An antibody Fv against a DUF4287 domain-containing protein from Chloroflexota

Target, a DUF4287 domain-containing protein: MSEHNALIESNTGKSIQEWYHILDTCNVRLRNPDAIVDYLLDEYQLDMNCAILIATGYNVVRRHDFTDDD

Starting design, heavy and light variable domains: VH: EVQLQQSGPELVKPGASVKMSCKASGYTFTDYVMHWNKQSHGKSLEWIGYIVPFDDFTGYNHKFKGKATLTVDKSSSTAYMDVRTLTSEDSAVYYCGRQETGGMEYWGQGTTLTVSS VL: DVLMTQTPLSLPVSLGDQASISCRSSQTLLTGSGTNRLEWYLQKPGQSPKLLIYKGSNRASGVPDRFSGSGSGTDFTLKISRVEAEDLGVYYCFQVRNFPKTFGGGTKLEIK

Predicted complex (target, then binder):
């Protein structure tokens, strides 16, 4: 947990919790982890490893938010 | 110093299952995504999927969903792939690859699976 | 699934020649932010693949500058300015824009 946050903060300049807040409040409906990865790569220019780590962690924490209701 | 050491070759009969391993060393195992790829003899590579060791999240190529199962053991820094209901179509070399900033920069040496009756 | 088509299938060269390998995708690999989600790999005989190029044109660590990637959208090219013996093997393009991720069929670089 703490090591995971340290890598993400070191490589991206934001903590994992800051990334989750960004995803919680973004204007785009993010239906699955792949859509989140695309969003992070496109909007924030993250490296692929960090984008995947953020997206999958967010999916685990907020799983019910990814229903197919879109 | 990053190394991915895969388990040895497997010769198995159709209908069986096999579990192969990819032991990581030289880095913090839970910090990096692990991919798996298949290369049938004389053919191109196919991407099977990935696993995130930190949270066990998996993403599968639909062609391999139900065929391959990806797991990790954090305590031994080892990724596993279980391939079930084997047929001759599953005969291939299987590679693990670690995600980096740009792509899969580190690969295991490959595990050869031969399915023969 | 995104189809990745490589040409030529086999590329015979003499050492010191320039080589050019094409990769075309059935869908654009260019994102809205202007990056191309395409990678190039080299698999030398008897070895695992090795990353050469990511994002269409960025060289991976330790890759000599005689390798260059170019192109955008659906058409990509890998060039080797002076082929050396260590460059022989099979080159694969790999798209990471769309799920599932898919490889091209490969281009074998071999001695005439």

Every structure and every outcome described here is computed; none has been measured. Residues are counted sequentially along each chain, and binder residues are labelled heavy or light.

The target site is mostly helical, with a short loop at Y44 to D47. It mixes nonpolar side chains (L7, L41, M48, I52, L53, V60) with many acidic ones (E3, D34, D38, D42, E43, D47). In the starting design, the heavy chain covers H4, L7, N49, I52, T56 and V60. Heavy V33 sits against I52 while its backbone hydrogen-bonds to N49, and heavy D55 hydrogen-bonds to T56 and to the backbone of G57. The light chain lies over D34, L41, D42 and Q45, with light R37 forming a salt bridge to D42. Both chains reach M48.

1. The heavy V33T variant is built from the starting design, which is the best design so far. Toward the target, it is predicted to be a much weaker binder, so V33 stays. V33 is in CDR-H1, against target I52. T33 keeps that contact and the backbone hydrogen bond to N49, and its side chain even adds a second bond to N49. The likely cost is polarity: a hydroxyl replaces a nonpolar group beside I52.

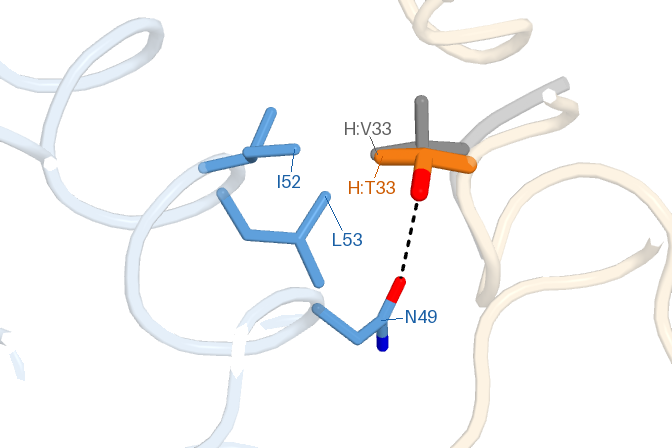
Heavy V33T, with the old side chain in gray, the new one in orange and target residues N49, I52 and L53 in blue. Each close-up shows one of several predicted models, with close polar atoms joined by dashes; the text counts only contacts that most of the models share.

2. For the heavy F54L/D55E variant, we'd expect binding to be about on par with that of the best design so far, and the starting design is kept. Both positions are in CDR-H2. F54 rests on target H4; L54 touches H4 and E3. E55 retains the hydrogen bonds to T56 and the G57 backbone, but trades contact with V60 for contact with T56. Both substitutions preserve the general chemistry, which may be why little changes, though one could be masking the other.

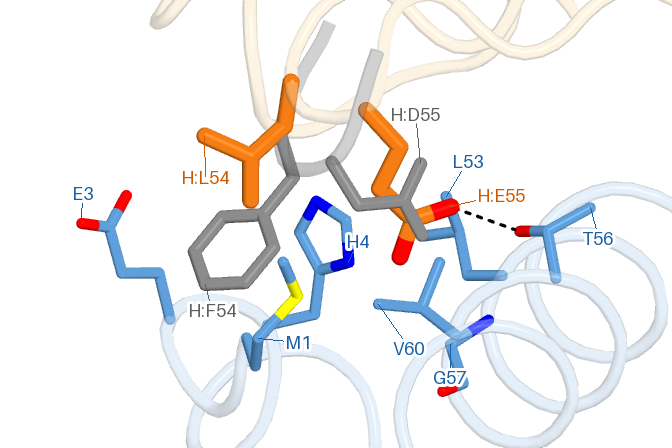
Heavy F54L and D55E, drawn with target residues including E3, H4, T56, G57 and V60.

3. When light S33D is introduced into the best design so far, predicted binding to the target declines, and S33 is retained. This CDR-L1 serine sits against target D42 and Q45. D33 still touches Q45 and gains a backbone-to-backbone hydrogen bond with D42. Even so, it brings a negative charge to a patch that already holds D42 and E43, and like-charge repulsion is a plausible reason for the decline.

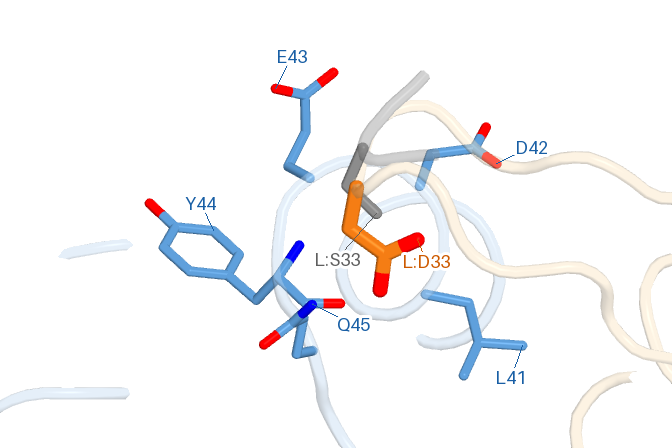
Light S33D, with the old binder laid onto the new pose, beside target residues L41, D42, E43, Y44 and Q45.

4. Predicted binding after heavy V33Y is far worse than that of the best design so far, so V33 stays again. The valine had filled a small space over target I52, with its backbone bonded to N49. For Y33 the model finds no placement it can trust, so there are no new contacts to read. Size is the simplest inference: tyrosine is much bulkier than valine.

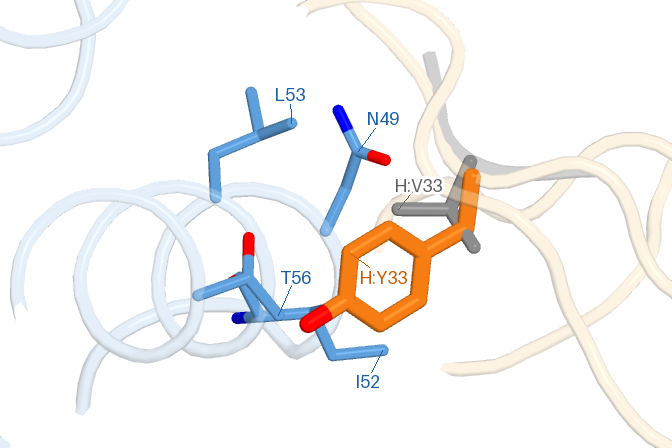
Heavy V33Y, laid onto the earlier design's pose, with target residues N49, I52, L53 and T56.

5. The light G32R/T35S variant is built from the best design so far. Toward the target, it is predicted to be the stronger binder, and it becomes the new best. Both positions are in CDR-L1, where G32 had only grazed target D42 and T35 only grazed Q45. R32 now lies against D42 and forms a salt bridge with E43, while S35 hydrogen-bonds to Q45. A positive charge suits this acidic patch, but the pair was changed together, so the gain can't yet be assigned to either residue.

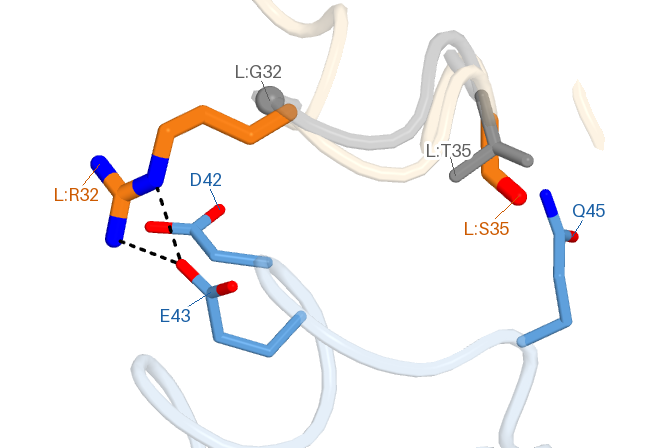
Light G32R and T35S, with the old binder laid onto the new pose, near target residues D42, E43 and Q45.

6. For the heavy Y32E variant, we'd expect binding to be far weaker than that of the best design so far, which is unchanged. Y32, in CDR-H1, makes only slight contact with target L7 and N49. E32 gains a hydrogen bond to N49, yet the neighboring backbone bond from heavy D31 to N49 disappears, as does the contact between heavy F54 and E3. A likely factor is the loss of an aromatic ring beside nonpolar L7.

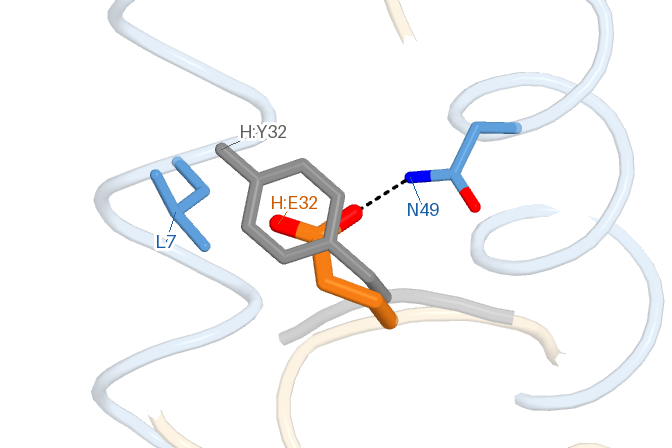
Heavy Y32E, with target residues L7 and N49.

7. When heavy Y32G is introduced into the best design so far, predicted binding to the target falls sharply, and Y32 is kept. Glycine has no side chain to offer L7 or N49, and the model settles on no reliable pose. Y32's contacts look modest, so its importance isn't obvious from them; the missing ring, here as with E32, is the natural suspect.

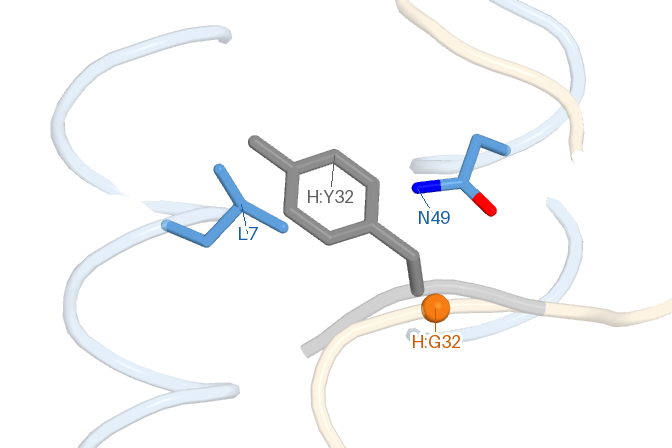
Heavy Y32G, with target residues L7 and N49.

8. Predicted binding after light R97Y is far worse than that of the best design so far, so R97 remains. This CDR-L3 arginine forms a salt bridge with target D42. Tyrosine carries no positive charge and can't replace that bridge, which probably accounts for much of the loss. The variant's pose is too uncertain to show what Y97 does instead.

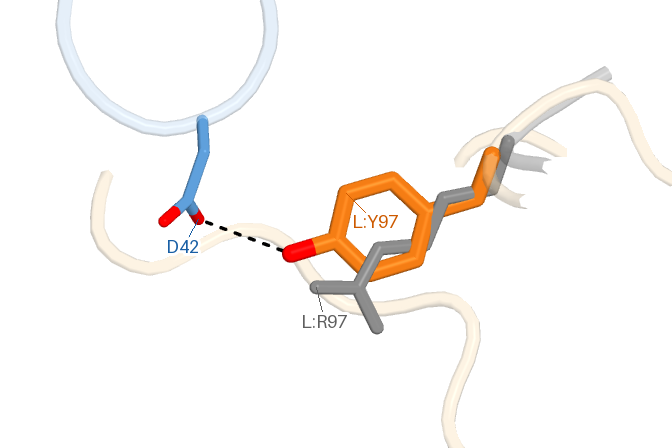
Light R97Y, with target residue D42.

9. The light R32Y variant is built from the best design so far. Toward the target, it is predicted to be the weaker binder, and R32 stays. The salt bridge to target E43 and the side-chain contact with D42 both go; Y32 is left with a backbone-to-backbone hydrogen bond to D42. Losing the positive charge is the likely reason. Because only this position changes, the result supports arginine as a useful part of the earlier G32R/T35S pair.

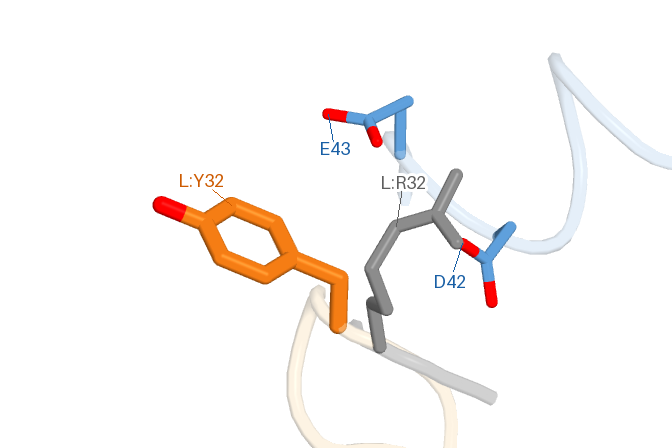
Light R32Y, with target residues D42 and E43.

10. For the light R37Y variant, we'd expect binding to be stronger than that of the best design so far, and it takes over as the new best. In the current pose, R37, in CDR-L1, lies on target L41 and hydrogen-bonds to the backbone of L46. Y37 does both as well. Elsewhere, heavy D55 regains its hydrogen bond to T56 and its contact with V60. Since the local contacts match, they don't explain the gain; an aromatic ring may simply suit L41 better than a charged chain does.

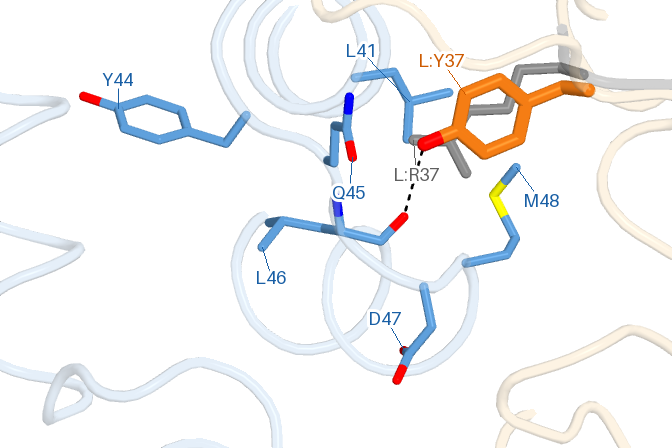
Light R37Y, with target residues L41, Y44, Q45, L46, D47 and M48.

11. When heavy D31S is introduced into the best design so far, predicted binding to the target improves, and S31 is carried forward. D31, in CDR-H1, touches target L7 and has a backbone hydrogen bond to N49. S31 keeps the bond but gives up L7, while nearby heavy T28 now reaches E3. Removing a negative charge from the neighborhood of acidic E3 is a reasonable explanation.

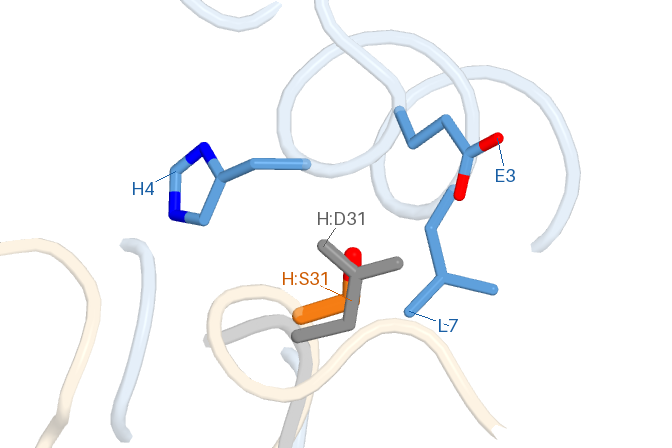
Heavy D31S, with target residues E3, H4 and L7.

12. Predicted binding after heavy S31T/light Y37K is far worse than that of the best design so far, so neither substitution is kept. T31 rests on target H4 and L7 but loses the backbone hydrogen bond to N49. K37 preserves Y37's contacts with L41 and the L46 backbone. Farther away, heavy D55 loses its bonds to T56 and G57. The contacts can't divide the blame between the two substitutions.

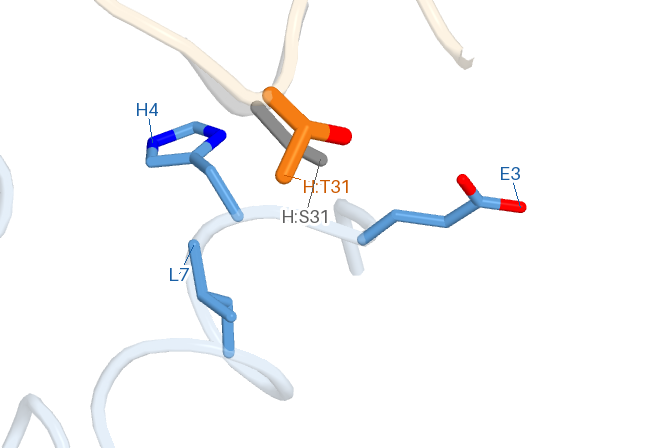
Heavy S31T, from the S31T/Y37K variant, with target residues E3, H4 and L7.

13. The heavy S31D/light F99Y variant is built from the best design so far. Toward the target, it is predicted to be the weaker binder, and S31 and F99 remain. D31 regains contact with target L7 but sits close to E3, a like charge, and heavy T28 lets go of E3. In CDR-L3, Y99 still touches D34 but no longer V37. The charge clash agrees with the D31S result, although F99Y may contribute too.

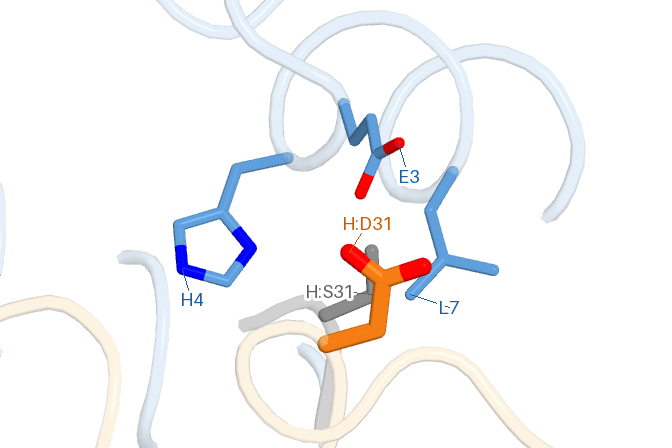
Heavy S31D, from the S31D/F99Y variant, with target residues E3, H4 and L7.

14. For the heavy V52F variant, we'd expect binding to be far weaker than that of the best design so far, and V52 stays. This CDR-H2 valine rests on target T56. With phenylalanine, the model gives no dependable pose, so the contacts can't say what goes wrong. The larger side chain may not fit the space that valine occupies.

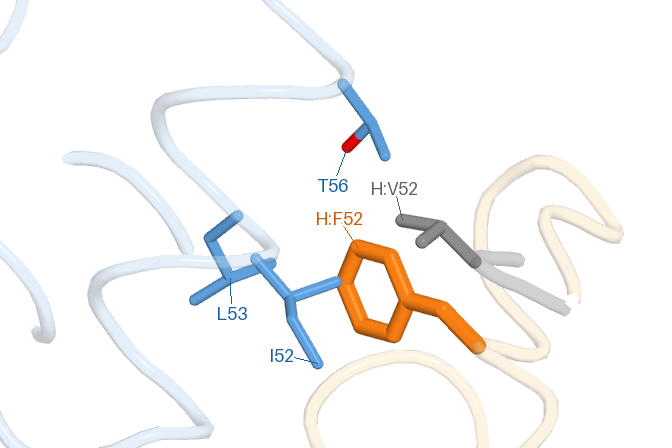
Heavy V52F, with target residues I52, L53 and T56.

15. When heavy Q99L is introduced into the best design so far, predicted binding to the target holds roughly steady, and Q99 is kept. Q99, in CDR-H3, lies over target M48 and N49, whereas L99 only skims N49. Neighboring heavy E100 picks up M48 and a backbone-to-backbone bond with N49, while the backbone bond from heavy S31 to N49 is lost. These exchanges may roughly cancel.

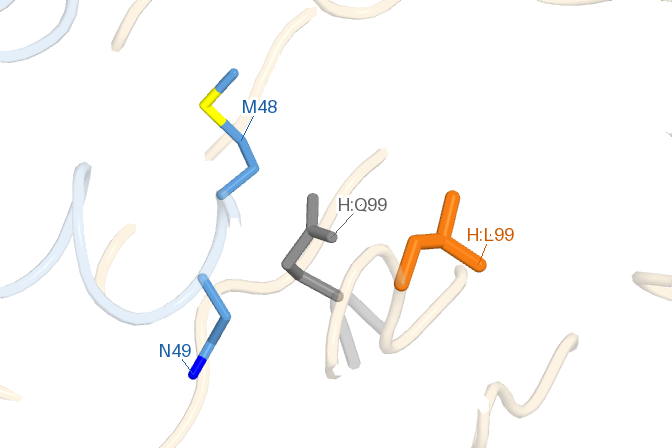
Heavy Q99L, with target residues M48 and N49.

The best design overall is therefore the one that carries heavy D31S and light G32R/T35S/R37Y. It is predicted to bind far better than the starting design.

Best design, heavy and light variable domains: VH: EVQLQQSGPELVKPGASVKMSCKASGYTFTSYVMHWNKQSHGKSLEWIGYIVPFDDFTGYNHKFKGKATLTVDKSSSTAYMDVRTLTSEDSAVYYCGRQETGGMEYWGQGTTLTVSS VL: DVLMTQTPLSLPVSLGDQASISCRSSQTLLTRSGSNYLEWYLQKPGQSPKLLIYKGSNRASGVPDRFSGSGSGTDFTLKISRVEAEDLGVYYCFQVRNFPKTFGGGTKLEIK

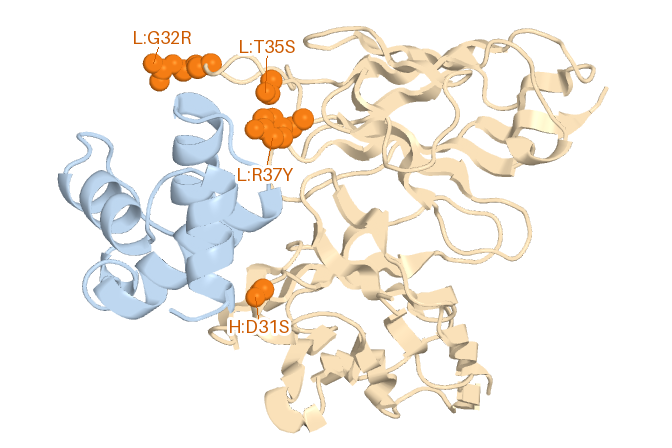
The whole complex, with the target in pale blue, the binder in pale orange and the side chains that differ from the start as orange spheres.

What this target wants from a binder, as far as the predictions show, is a close nonpolar fit on one side and positive charge on the other. On the heavy chain, they favor valine at 33, over I52, where both a polar and a bulky replacement fare badly. They favor valine over phenylalanine at 52, by T56, and tyrosine at 32, near L7. Serine is preferred to aspartate at 31, near E3; threonine there was tried only alongside Y37K, so it remains unresolved. Positions 54, 55 and 99 appear more tolerant of the changes tried.

On the light chain, the predictions favor arginine at 32 and 97, facing D42 and E43, and serine rather than aspartate at 33. Tyrosine is preferred to arginine at 37, over L41, while lysine there was never tested alone. The separate effects of S35 and F99Y are also unknown. The main things to avoid are added negative charge near E3, D42 and E43, and extra bulk at heavy 33 and 52. A new hydrogen bond is no guarantee either: T33 and E32 each gain one to N49, and both are predicted to bind far worse.